# Notebook: a nanobody against an N-acetyltransferase domain

## The surface and the starting binder

The patch of target under the binder is part helix, part strand. The helical side offers tryptophans, with lysine and arginine close by. The strand side offers small nonpolar residues, another tryptophan, several arginines and exposed backbone. A few aspartates sit among them, so grease, positive charge and negative charge all lie within reach of one binder.

The target is an N-acetyltransferase domain from Gammaproteobacteria, a family of enzymes that move acetyl groups from acetyl-CoA onto their substrates. The binder is a nanobody, a single antibody domain that reaches its target mainly through three loops, CDR1, CDR2 and CDR3. Nothing here was tested at the bench: the structures, and every effect on binding, are a model's predictions.

Target sequence: MHIRAYRDSDLPLLCQIFLRAVRETASRDYTPGQIAAWAQVDETRWRQKLADSIGLVAVVNSQPVGFITAIGTHIDLLFVSPDRARQGIGGALIEALCVQYPAQILTVDASITAKPCFTAHGFKVVAEQRVAARGEWFINYRMEKRVALR

Starting binder sequence: EVQLLESGGGLVQAGDSLRLSCAASGRTFSDYTFGWFRQAPGKEREFVAAISWYGDSTYYADSVKGRFTISRDNAKNTVYLQMNSLKPEDTAIYYCAARETLGFFMSFGVNRYPYWGQGTQVTVSS

The two are predicted to dock like this:
């Protein structure tokens, strides 16, 4: 496994990873209505937003298997292919992102599904939050980490 | 990177209506989720309403549900808050706020919105 910067050609595969991760992994924590509301992608808008983001992609056997993105110091997306679950890929992406933010505070609004991974990598919950998508209500967790100087 | 300017506040009587406007300039208007927040004297800023960047989902604080309507006009780069059946407890400075997101979740927390307008005063007398 190696981690590299996102490039525009990755986008279709990252969208597939996102959709599968929500439908197959996160579905254990959420209702079918919540999954339907969450598991939607507009590739044009994703491309525009990712152009303004720091993005890292985990690659195994020349294939993208996970990704993390940040807008400024706020982590926006973290998803791993269900085919590679529980292989430490999420943690490796978090740690690789942290290397780029020495002595800064990173934030994330972590889903129920993602919270344990962030906790294991030094993020602390500062608030439980009620959020919404397309007519459905969700709980997520505002978490923060002060990244070491080196 | 987006600049926000609220207008339409004023002094009104209980039961009246007002429409607030938030003009947005800068980056592409359609890339933002917008919210309205308010701050009464001596209180913390609180969520009022939000509208998704698609424009297809709206959310309201319980205290305003059924009375207030948020909408957006992408051609005019403007977000609106229609406030009907106003009450003295609606007296506050009203702020327009924006965030860039991929649209997965609508947040209601003040600290989740990086861009803010200057605010417009709404005063509702009994």
């Amino acid at each position: 496994m190696h981690i590299r910067a996102y490039r525009d050609s990755d986008l279709p595969l990252l969208c597939q990873i996102f959709l599968r991760a929500v439908r197959e992994t996160a579905s254990r924590d959420y209702t079918p209505g919540q999954i339907a509301a969450w598991a939607q992608v507009d590739e044009t808008r994703w491309r525009q937003k990712l152009a303004d983001s720091i993005g890292l992609v985990a690659v195994v056997n020349s294939q993208p298997v996970g990704f993390i993105t940040a807008i400024g110091t706020h982590i926006d997306l973290l998803f791993v292919s269900p085919d590679r679950a529980r292989q430490g890929i999420g943690g490796a992406l978090i740690e690789a992102l942290c290397v780029q933010y020495p002595a800064q505070i990173l934030t994330v609004d972590a889903s129920i599904t993602a919270k344990p991974c962030f906790t294991a990598h030094g993020f602390k919950v500062v608030a439980e939050q009620r959020v919404a998508a397309r007519g459905e209500w969700f709980i997520n967790y505002r978490m923060e980490k002060r990244v070491a100087l080196r | 990177e987006v600049q926000l300017l609220e207008s339409g506040g004023g002094l009104v009587q209980a039961g009246d209506s007002l429409r607030l406007s938030c003009a947005a300039s800068g980056r592409t208007f359609s890339d933002y989720t917008f919210g309205w927040f308010r701050q009464a004297p001596g209180k913390e800023r609180e969520f009022v309403a939000a509208i998704s960047w698609y424009g297809d989902s709206t959310y309201y604080a319980d205290s305003v549900k059924g009375r207030f309507t948020i909408s957006r006009d992408n051609a005019k780069n403007t977000v609106y808050l229609q406030m009907n059946s106003l009450k003295p407890e609606d007296t506050a400075i009203y702020y327009c706020a924006a965030r860039e997101t991929l649209g997965f979740f609508m947040s209601f927390g003040v600290n989740r919105y990086p861009y803010w307008g200057q605010g417009t005063q709404v005063t509702v007398s009994s």

Binder residues are numbered straight along the chain, not by an antibody scheme. On the target, Trp38, Arg45, Trp46 and Lys49 belong to the helical side, and Val131, Ala132, Ala133 and Trp137 to the strand side, with Arg134 and Gly135 in a loop between strands. Each round tried a swap on the best design so far, called the parent.

## Round 1: Met106→Ile

Versus the parent, Met106→Ile was predicted to bind about equally well, and the parent stayed. Residue 106 is in CDR3 of the binder. The model could not place either side chain reliably against the target, so no contact explains the result. The swap itself was mild, one nonpolar side chain for another of similar size.

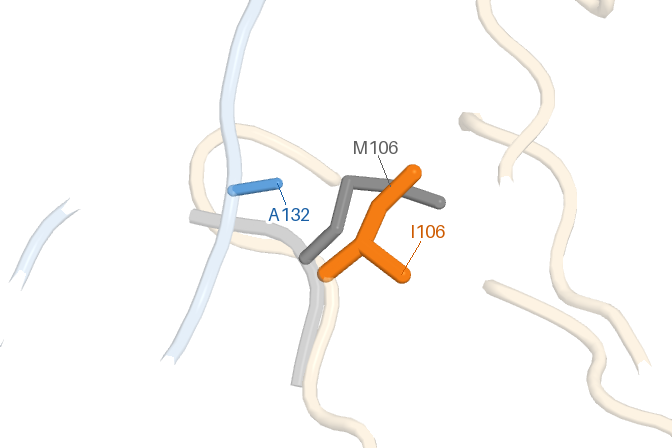
Close-up of Met106→Ile on the binder, with the old side chain in gray, the new one in orange and target residue Ala132 in blue. Each close-up shows one of several predicted models, with close polar atoms joined by dashes; only those that persist from model to model count as bonds in the text.

## Round 2: Phe108→Val

The likely effect of Phe108→Val was weaker binding, by the model's estimate, so the parent was kept. This CDR3 position lost an aromatic ring and gained a much smaller nonpolar group. Neither version had a dependable placement, so the loss of ring surface is only a possible reason.

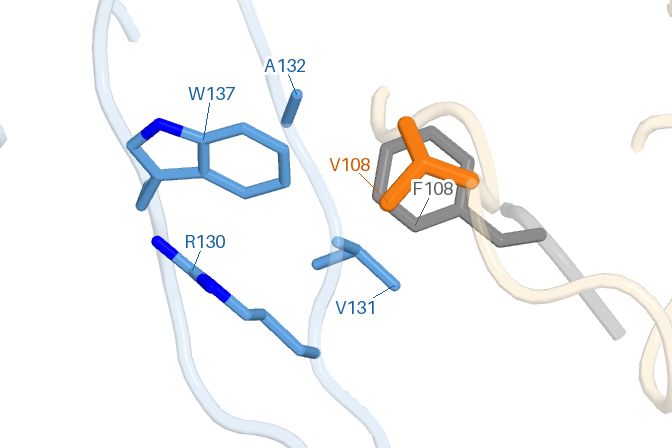
Close-up of Phe108→Val on the binder, with target residues Arg130, Val131, Ala132 and Trp137.

## Round 3: Ser107→Pro

Entry note: the Ser107→Pro variant was predicted to bind the target less tightly than the parent, which was retained. Serine is small, polar and flexible; proline is nonpolar and stiffens the chain. That stiffness may have disturbed CDR3, but with no trustworthy pose before or after, the contacts could not confirm it.

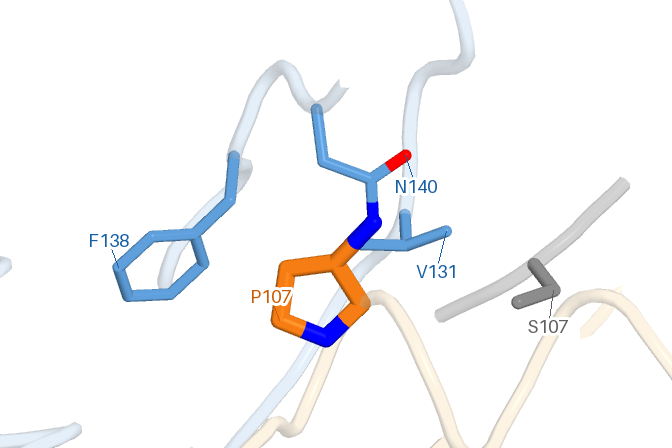
Close-up of Ser107→Pro, the old binder laid onto the new pose, with target residues Val131, Phe138 and Asn140.

## Round 4: Tyr59→Ala

Within the binder, the Tyr59→Ala change decreased the predicted affinity for the target, and the parent stood. Residue 59 is in CDR2. Alanine removed both the aromatic ring and the hydroxyl, leaving little to touch a partner with. That may be the cause, though the model again gave no settled contacts for either side chain.

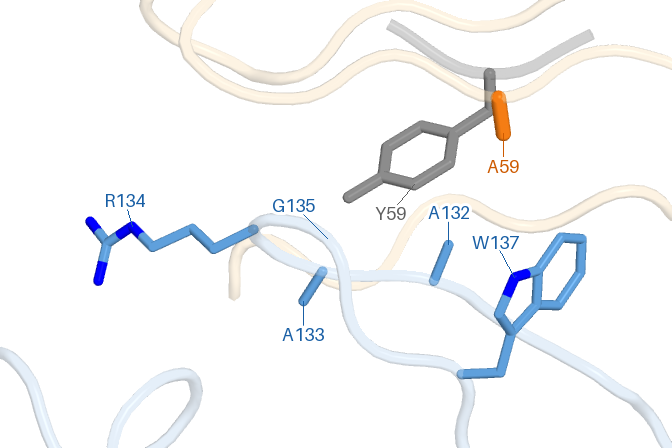
Close-up of Tyr59→Ala on the binder, with target residues Ala132, Ala133, Arg134, Gly135 and Trp137.

## Round 5: Asp31→Thr

Scoring of Asp31→Thr against the target placed it above the parent, as a prediction, and the variant became the new parent. In CDR1, a negatively charged side chain gave way to a neutral one that can still hydrogen bond. Asp31 had no reliable placement, and Thr31 made only glancing contact with the target's Gln48. That is too little to explain the gain.

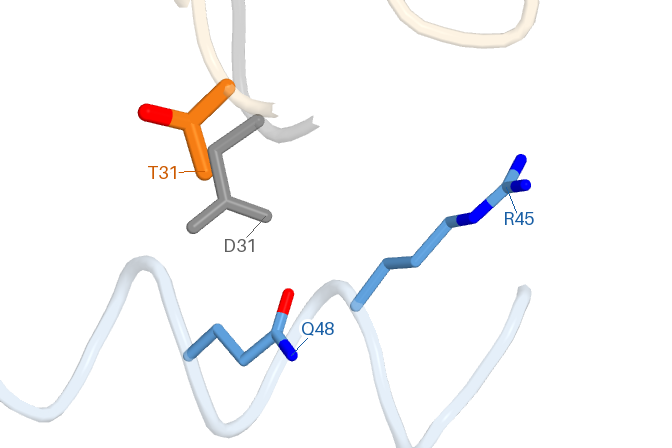
Close-up of Asp31→Thr on the binder, with target residues Arg45 and Gln48.

## Round 6: Phe104→Pro

Versus the parent, Phe104→Pro was predicted to bind far better, and it was carried forward. In CDR3, Phe104 had rested against the target's Trp46; Pro104 sat instead against Trp38 and Ala133. Elsewhere, binder residues Thr28 and Thr31 gained hydrogen bonds to Lys49, and Ser30 gained one to Gln48. Contacts from Trp53 to Lys49 and from Tyr54 to Arg45 were lost, as was a backbone hydrogen bond from Thr101 to Lys49. A compact, nonpolar residue probably suits the new spot, but so much moved that the gain cannot be pinned on that contact alone.

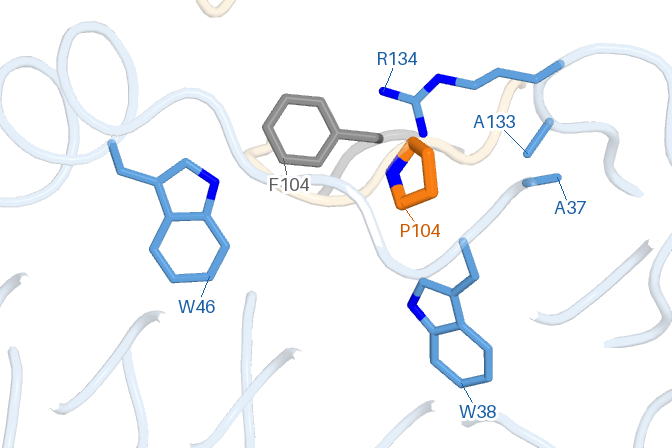
Close-up of Phe104→Pro on the binder, with target residues Ala37, Trp38, Trp46, Ala133 and Arg134.

## Round 7: Glu100→Asn

The likely effect of Glu100→Asn was that binding got weaker, according to the model, so the parent remained. Glu100, in CDR3, had formed a salt bridge with the target's Lys49 while lying against Ile71. Asn100 still touched both and hydrogen bonded to Lys49, but it carries no charge. Losing the attraction between opposite charges is the likeliest reason. The hydrogen bonds from Thr28 and from the Thr31 side chain to Lys49 also went, while the backbones of Thr31 and Thr101 each gained one.

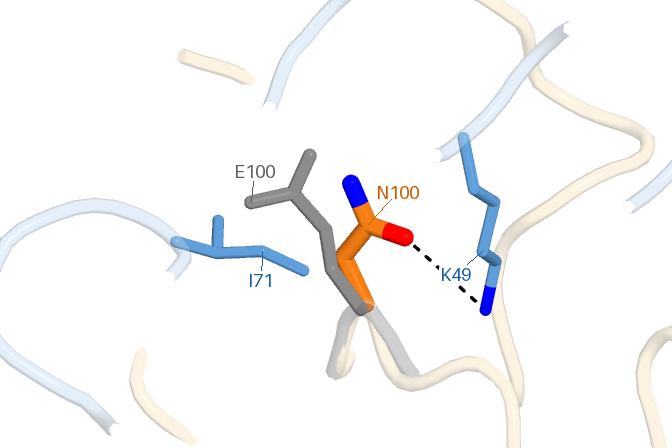
Close-up of Glu100→Asn on the binder, with target residues Lys49 and Ile71.

## Round 8: Leu102→Phe

Entry note: the Leu102→Phe variant was predicted to bind the target far less tightly than the parent, and was dropped. Leu102, in CDR3, had nestled among the target's Trp46, Lys49, Leu50 and Leu77, with its backbone hydrogen bonded to Asp76. Phe102 kept only a contact with Asp76. The larger, flat ring probably did not fit where leucine had. The Glu100 salt bridge and the hydrogen bonds from Thr28 and Thr31 to Lys49 disappeared too, and the binder's Arg99 came near Arg142, a like charge.

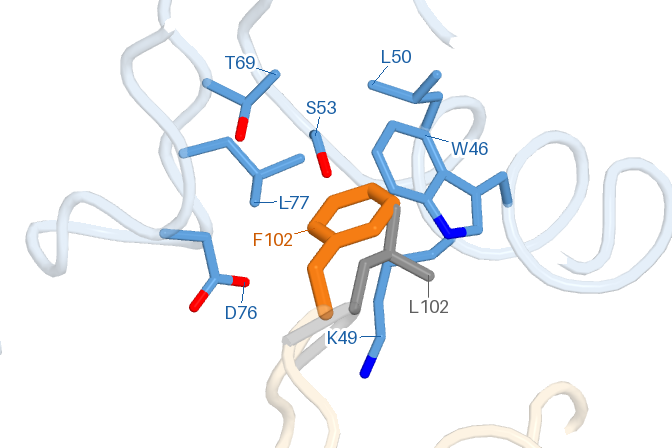
Close-up of Leu102→Phe on the binder, with target residues Trp46, Lys49, Leu50, Ser53, Thr69, Asp76 and Leu77.

## Round 9: Pro104→Tyr

Within the binder, the Pro104→Tyr change greatly decreased the predicted affinity for the target, leaving the parent in place. Pro104 had rested on Trp38 and Ala133. Tyr104 turned to Phe18 and Gln40 instead, with a hydrogen bond to the backbone of Gln40. New contacts did not make up for the old ones, perhaps because tyrosine is too bulky for proline's place. The hydrogen bond from Thr28 to Lys49 and the contact between Arg112 and the target's Arg142 were also lost.

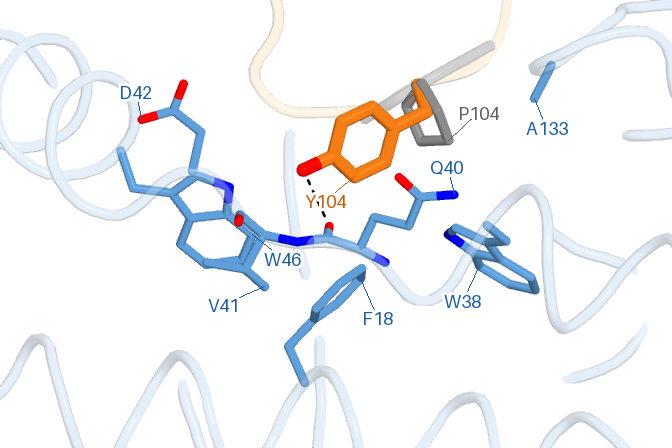
Close-up of Pro104→Tyr on the binder, with target residues Phe18, Trp38, Gln40, Val41, Asp42, Trp46 and Ala133.

## Round 10: Pro104→Asn

Scoring of Pro104→Asn against the target placed it far below the parent, in the model's view, so proline stayed. Asparagine is not especially large, but it is polar, and the contacts with Trp38 and Ala133 gave way to no dependable placement at all. A polar side chain is probably a poor match for those two nonpolar neighbors.

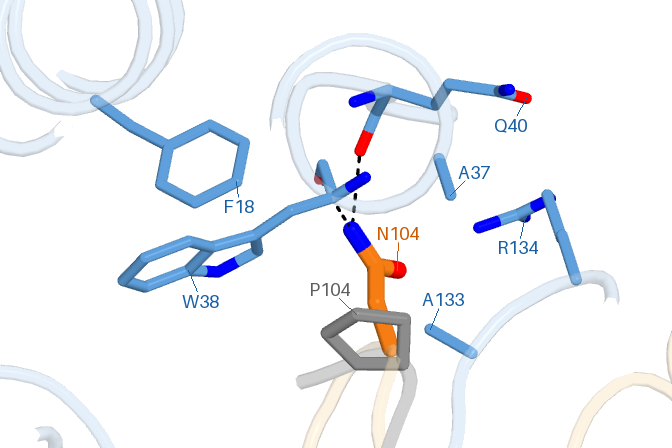
Close-up of Pro104→Asn on the binder, with target residues Phe18, Ala37, Trp38, Gln40, Ala133 and Arg134.

## Round 11: Ser107→Arg

Versus the parent, Ser107→Arg was predicted to bind far worse, and it went no further. By now Ser107 had a modeled position, just grazing the target's Val131. Arg107 had no reliable one. A long, charged side chain was probably hard to fit where a small serine had sat close to a nonpolar residue.

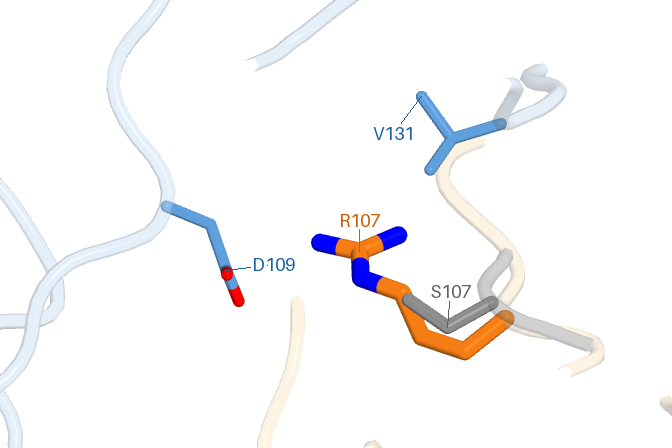
Close-up of Ser107→Arg, the variant laid onto the earlier design's pose, with target residues Asp109 and Val131.

## Round 12: Phe108→Ser

The likely effect of Phe108→Ser was weaker predicted binding, and the parent held. Phe108 now lay against the target's Val131, Ala132 and Trp137; Ser108 held no lasting contact. A small polar group probably cannot replace the ring's nonpolar surface. Other contacts shifted as well. Tyr54 gained a hydrogen bond to the backbone of Asp42, and Ser57 a contact with Arg134, while Tyr59 lost its hydrogen bond to the backbone of Gly135. Thr28 and Arg112 lost their contacts with Lys49 and Arg142.

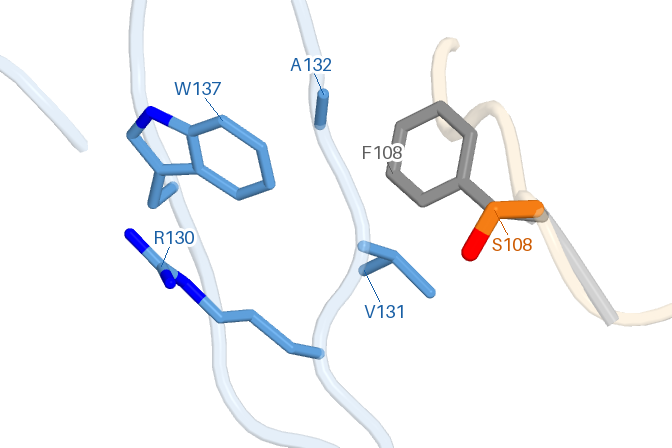
Close-up of Phe108→Ser on the binder, with target residues Arg130, Val131, Ala132 and Trp137.

## Round 13: Tyr54→Phe

Entry note: the Tyr54→Phe variant was expected to bind the target less tightly than the parent, which was kept. This CDR2 swap removed only a hydroxyl. Tyr54 had lain against the target's Arg134, whereas Phe54 just brushed Arg45, and Thr28 lost its hydrogen bond to Lys49. Tyr54 had shown no hydrogen bond of its own in the parent, so the contacts do not say why its hydroxyl should matter.

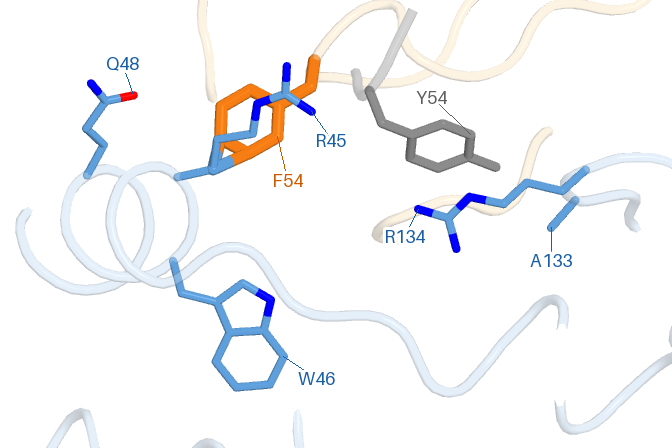
Close-up of Tyr54→Phe on the binder, with target residues Arg45, Trp46, Gln48, Ala133 and Arg134.

## Round 14: Leu102→His

Within the binder, the Leu102→His change sharply decreased the modeled affinity for the target, and leucine stayed. His102 hydrogen bonded to the backbone of Asp76 and lay against that residue, but leucine's contacts with Trp46, Lys49, Leu50 and Leu77 were gone. Histidine is more polar than leucine, a likely drawback among such neighbors. Trp53 and Tyr54 picked up contacts with the helical side, while Glu100 lost its salt bridge and Thr28 and Thr31 their hydrogen bonds, all to Lys49.

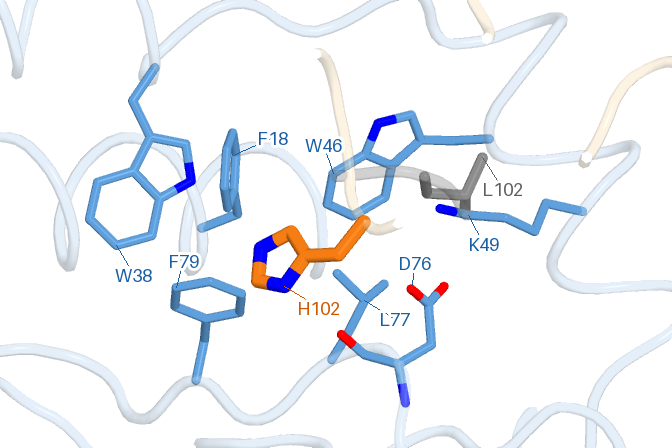
Close-up of Leu102→His on the binder, with target residues Phe18, Trp38, Trp46, Lys49, Asp76, Leu77 and Phe79.

## Round 15: Thr101→Glu

Scoring of Thr101→Glu against the target placed it below the parent, again by prediction, so it was set aside. Thr101, in CDR3, had hydrogen bonded to the target's Asp76. Glu101 instead put a negative charge near both Asp76 and Asp109, and repulsion is the probable cost. The side-chain hydrogen bonds from Thr28, Ser30 and Thr31 to the helical side were lost too, with only a backbone one from Thr31 to Lys49 gained.

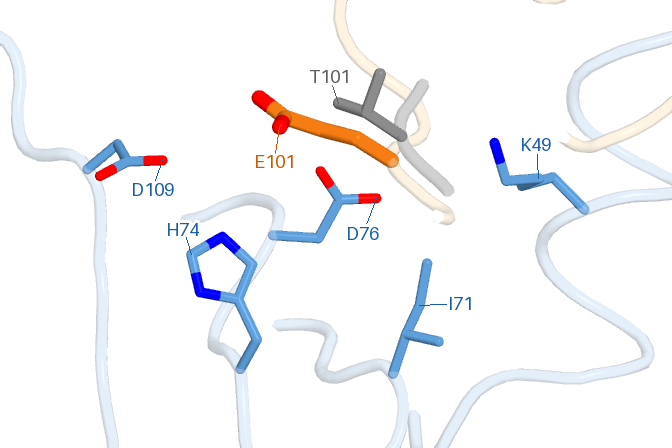
Close-up of Thr101→Glu on the binder, with target residues Lys49, Ile71, His74, Asp76 and Asp109.

## Round 16: Ser57→Asp

Versus the parent, Ser57→Asp was predicted to bind far better, and it became the new parent. Ser57, in CDR2, had hydrogen bonded to the backbone of the target's Arg134. Asp57 kept that bond and also lay against Arg134 itself. A negative charge beside a positive one probably helped. The gain came even though Thr31 lost its hydrogen bond to Lys49.

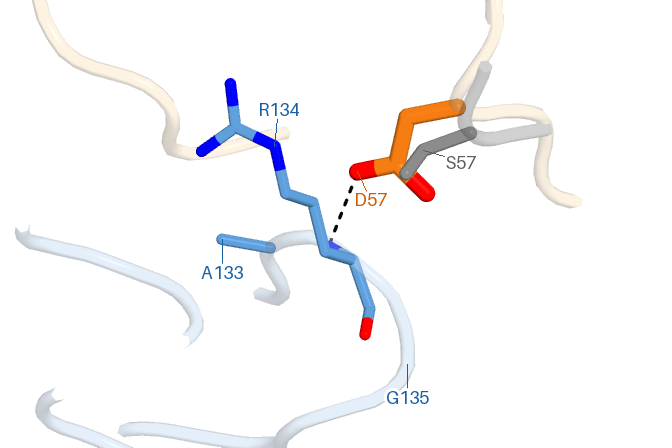
Close-up of Ser57→Asp on the binder, with target residues Ala133, Arg134 and Gly135.

## Round 17: Asp57→Val

The likely effect of Asp57→Val was much weaker binding, as computed, and the parent was kept. Val57 could not keep the hydrogen bond to the Arg134 backbone and scarcely met that residue. Valine has neither charge nor a polar group, which probably explains part of the loss. The whole pose also shifted: Ser30 lost its contacts with Arg45 and Gln48, and Thr31 moved from Arg45 to Ile71, while Trp53 and Tyr54 gained contacts with Lys49 and Arg45. The swap's own share therefore cannot be separated out.

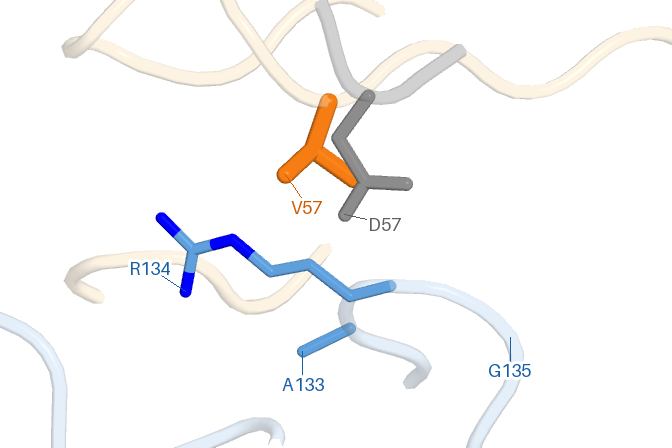
Close-up of Asp57→Val on the binder, with target residues Ala133, Arg134 and Gly135.

## The best design

The overall best was the parent left standing after Asp57→Val: the starting nanobody with Asp31→Thr, Phe104→Pro and Ser57→Asp. It was predicted to bind far better than the start, and the model placed it with confidence.

Final binder sequence: EVQLLESGGGLVQAGDSLRLSCAASGRTFSTYTFGWFRQAPGKEREFVAAISWYGDDTYYADSVKGRFTISRDNAKNTVYLQMNSLKPEDTAIYYCAARETLGPFMSFGVNRYPYWGQGTQVTVSS

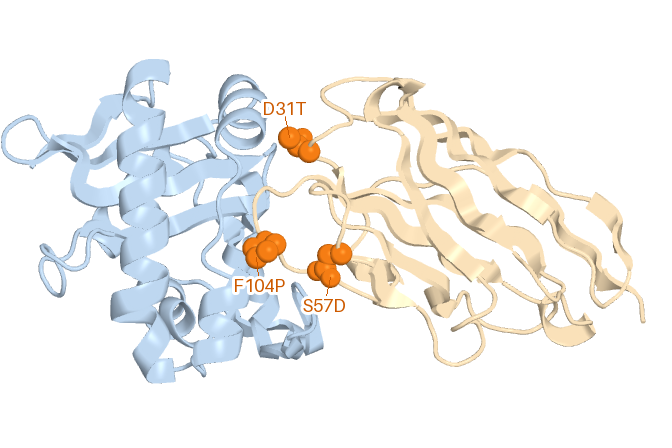
The whole final complex, with the target in pale blue, the binder in pale orange and the side chains that differ from the start as orange spheres.

## What this target wants from a binder

The predictions favor a nonpolar core in CDR3. Leu102 fills a spot beside Trp46, Lys49, Leu50 and Leu77, where both phenylalanine and histidine did far worse. Pro104 suits Trp38 and Ala133; there phenylalanine, tyrosine and asparagine all ranked far lower, so compact and nonpolar looks best. Phe108 covers Val131, Ala132 and Trp137, and both smaller replacements weakened the prediction. Position 106 tolerated isoleucine in place of methionine, at least in the starting design.

Charge should be matched locally. The predictions favor an acid at 57 beside Arg134 and at 100 beside Lys49, but a neutral residue at 101, close to Asp76 and Asp109. Position 107 seems to want something small and flexible, since proline and arginine both lost ground. In CDR2, Tyr59 lies on Ala132 and Trp137 and hydrogen bonds to nearby backbone, so its loss is best avoided. Tyr54 is also worth keeping, though the reason is unclear.

Some lessons stay open. Threonine at 31 was favored over aspartate without a contact to explain it. The salt bridges from Arg27 to Asp52, and from Arg99 and Arg112 to Asp109, look useful in the final model but were never tested by a swap. Above all, bulky or polar groups in the CDR3 core, and negative charge near the target's aspartates, are what the predictions advise against.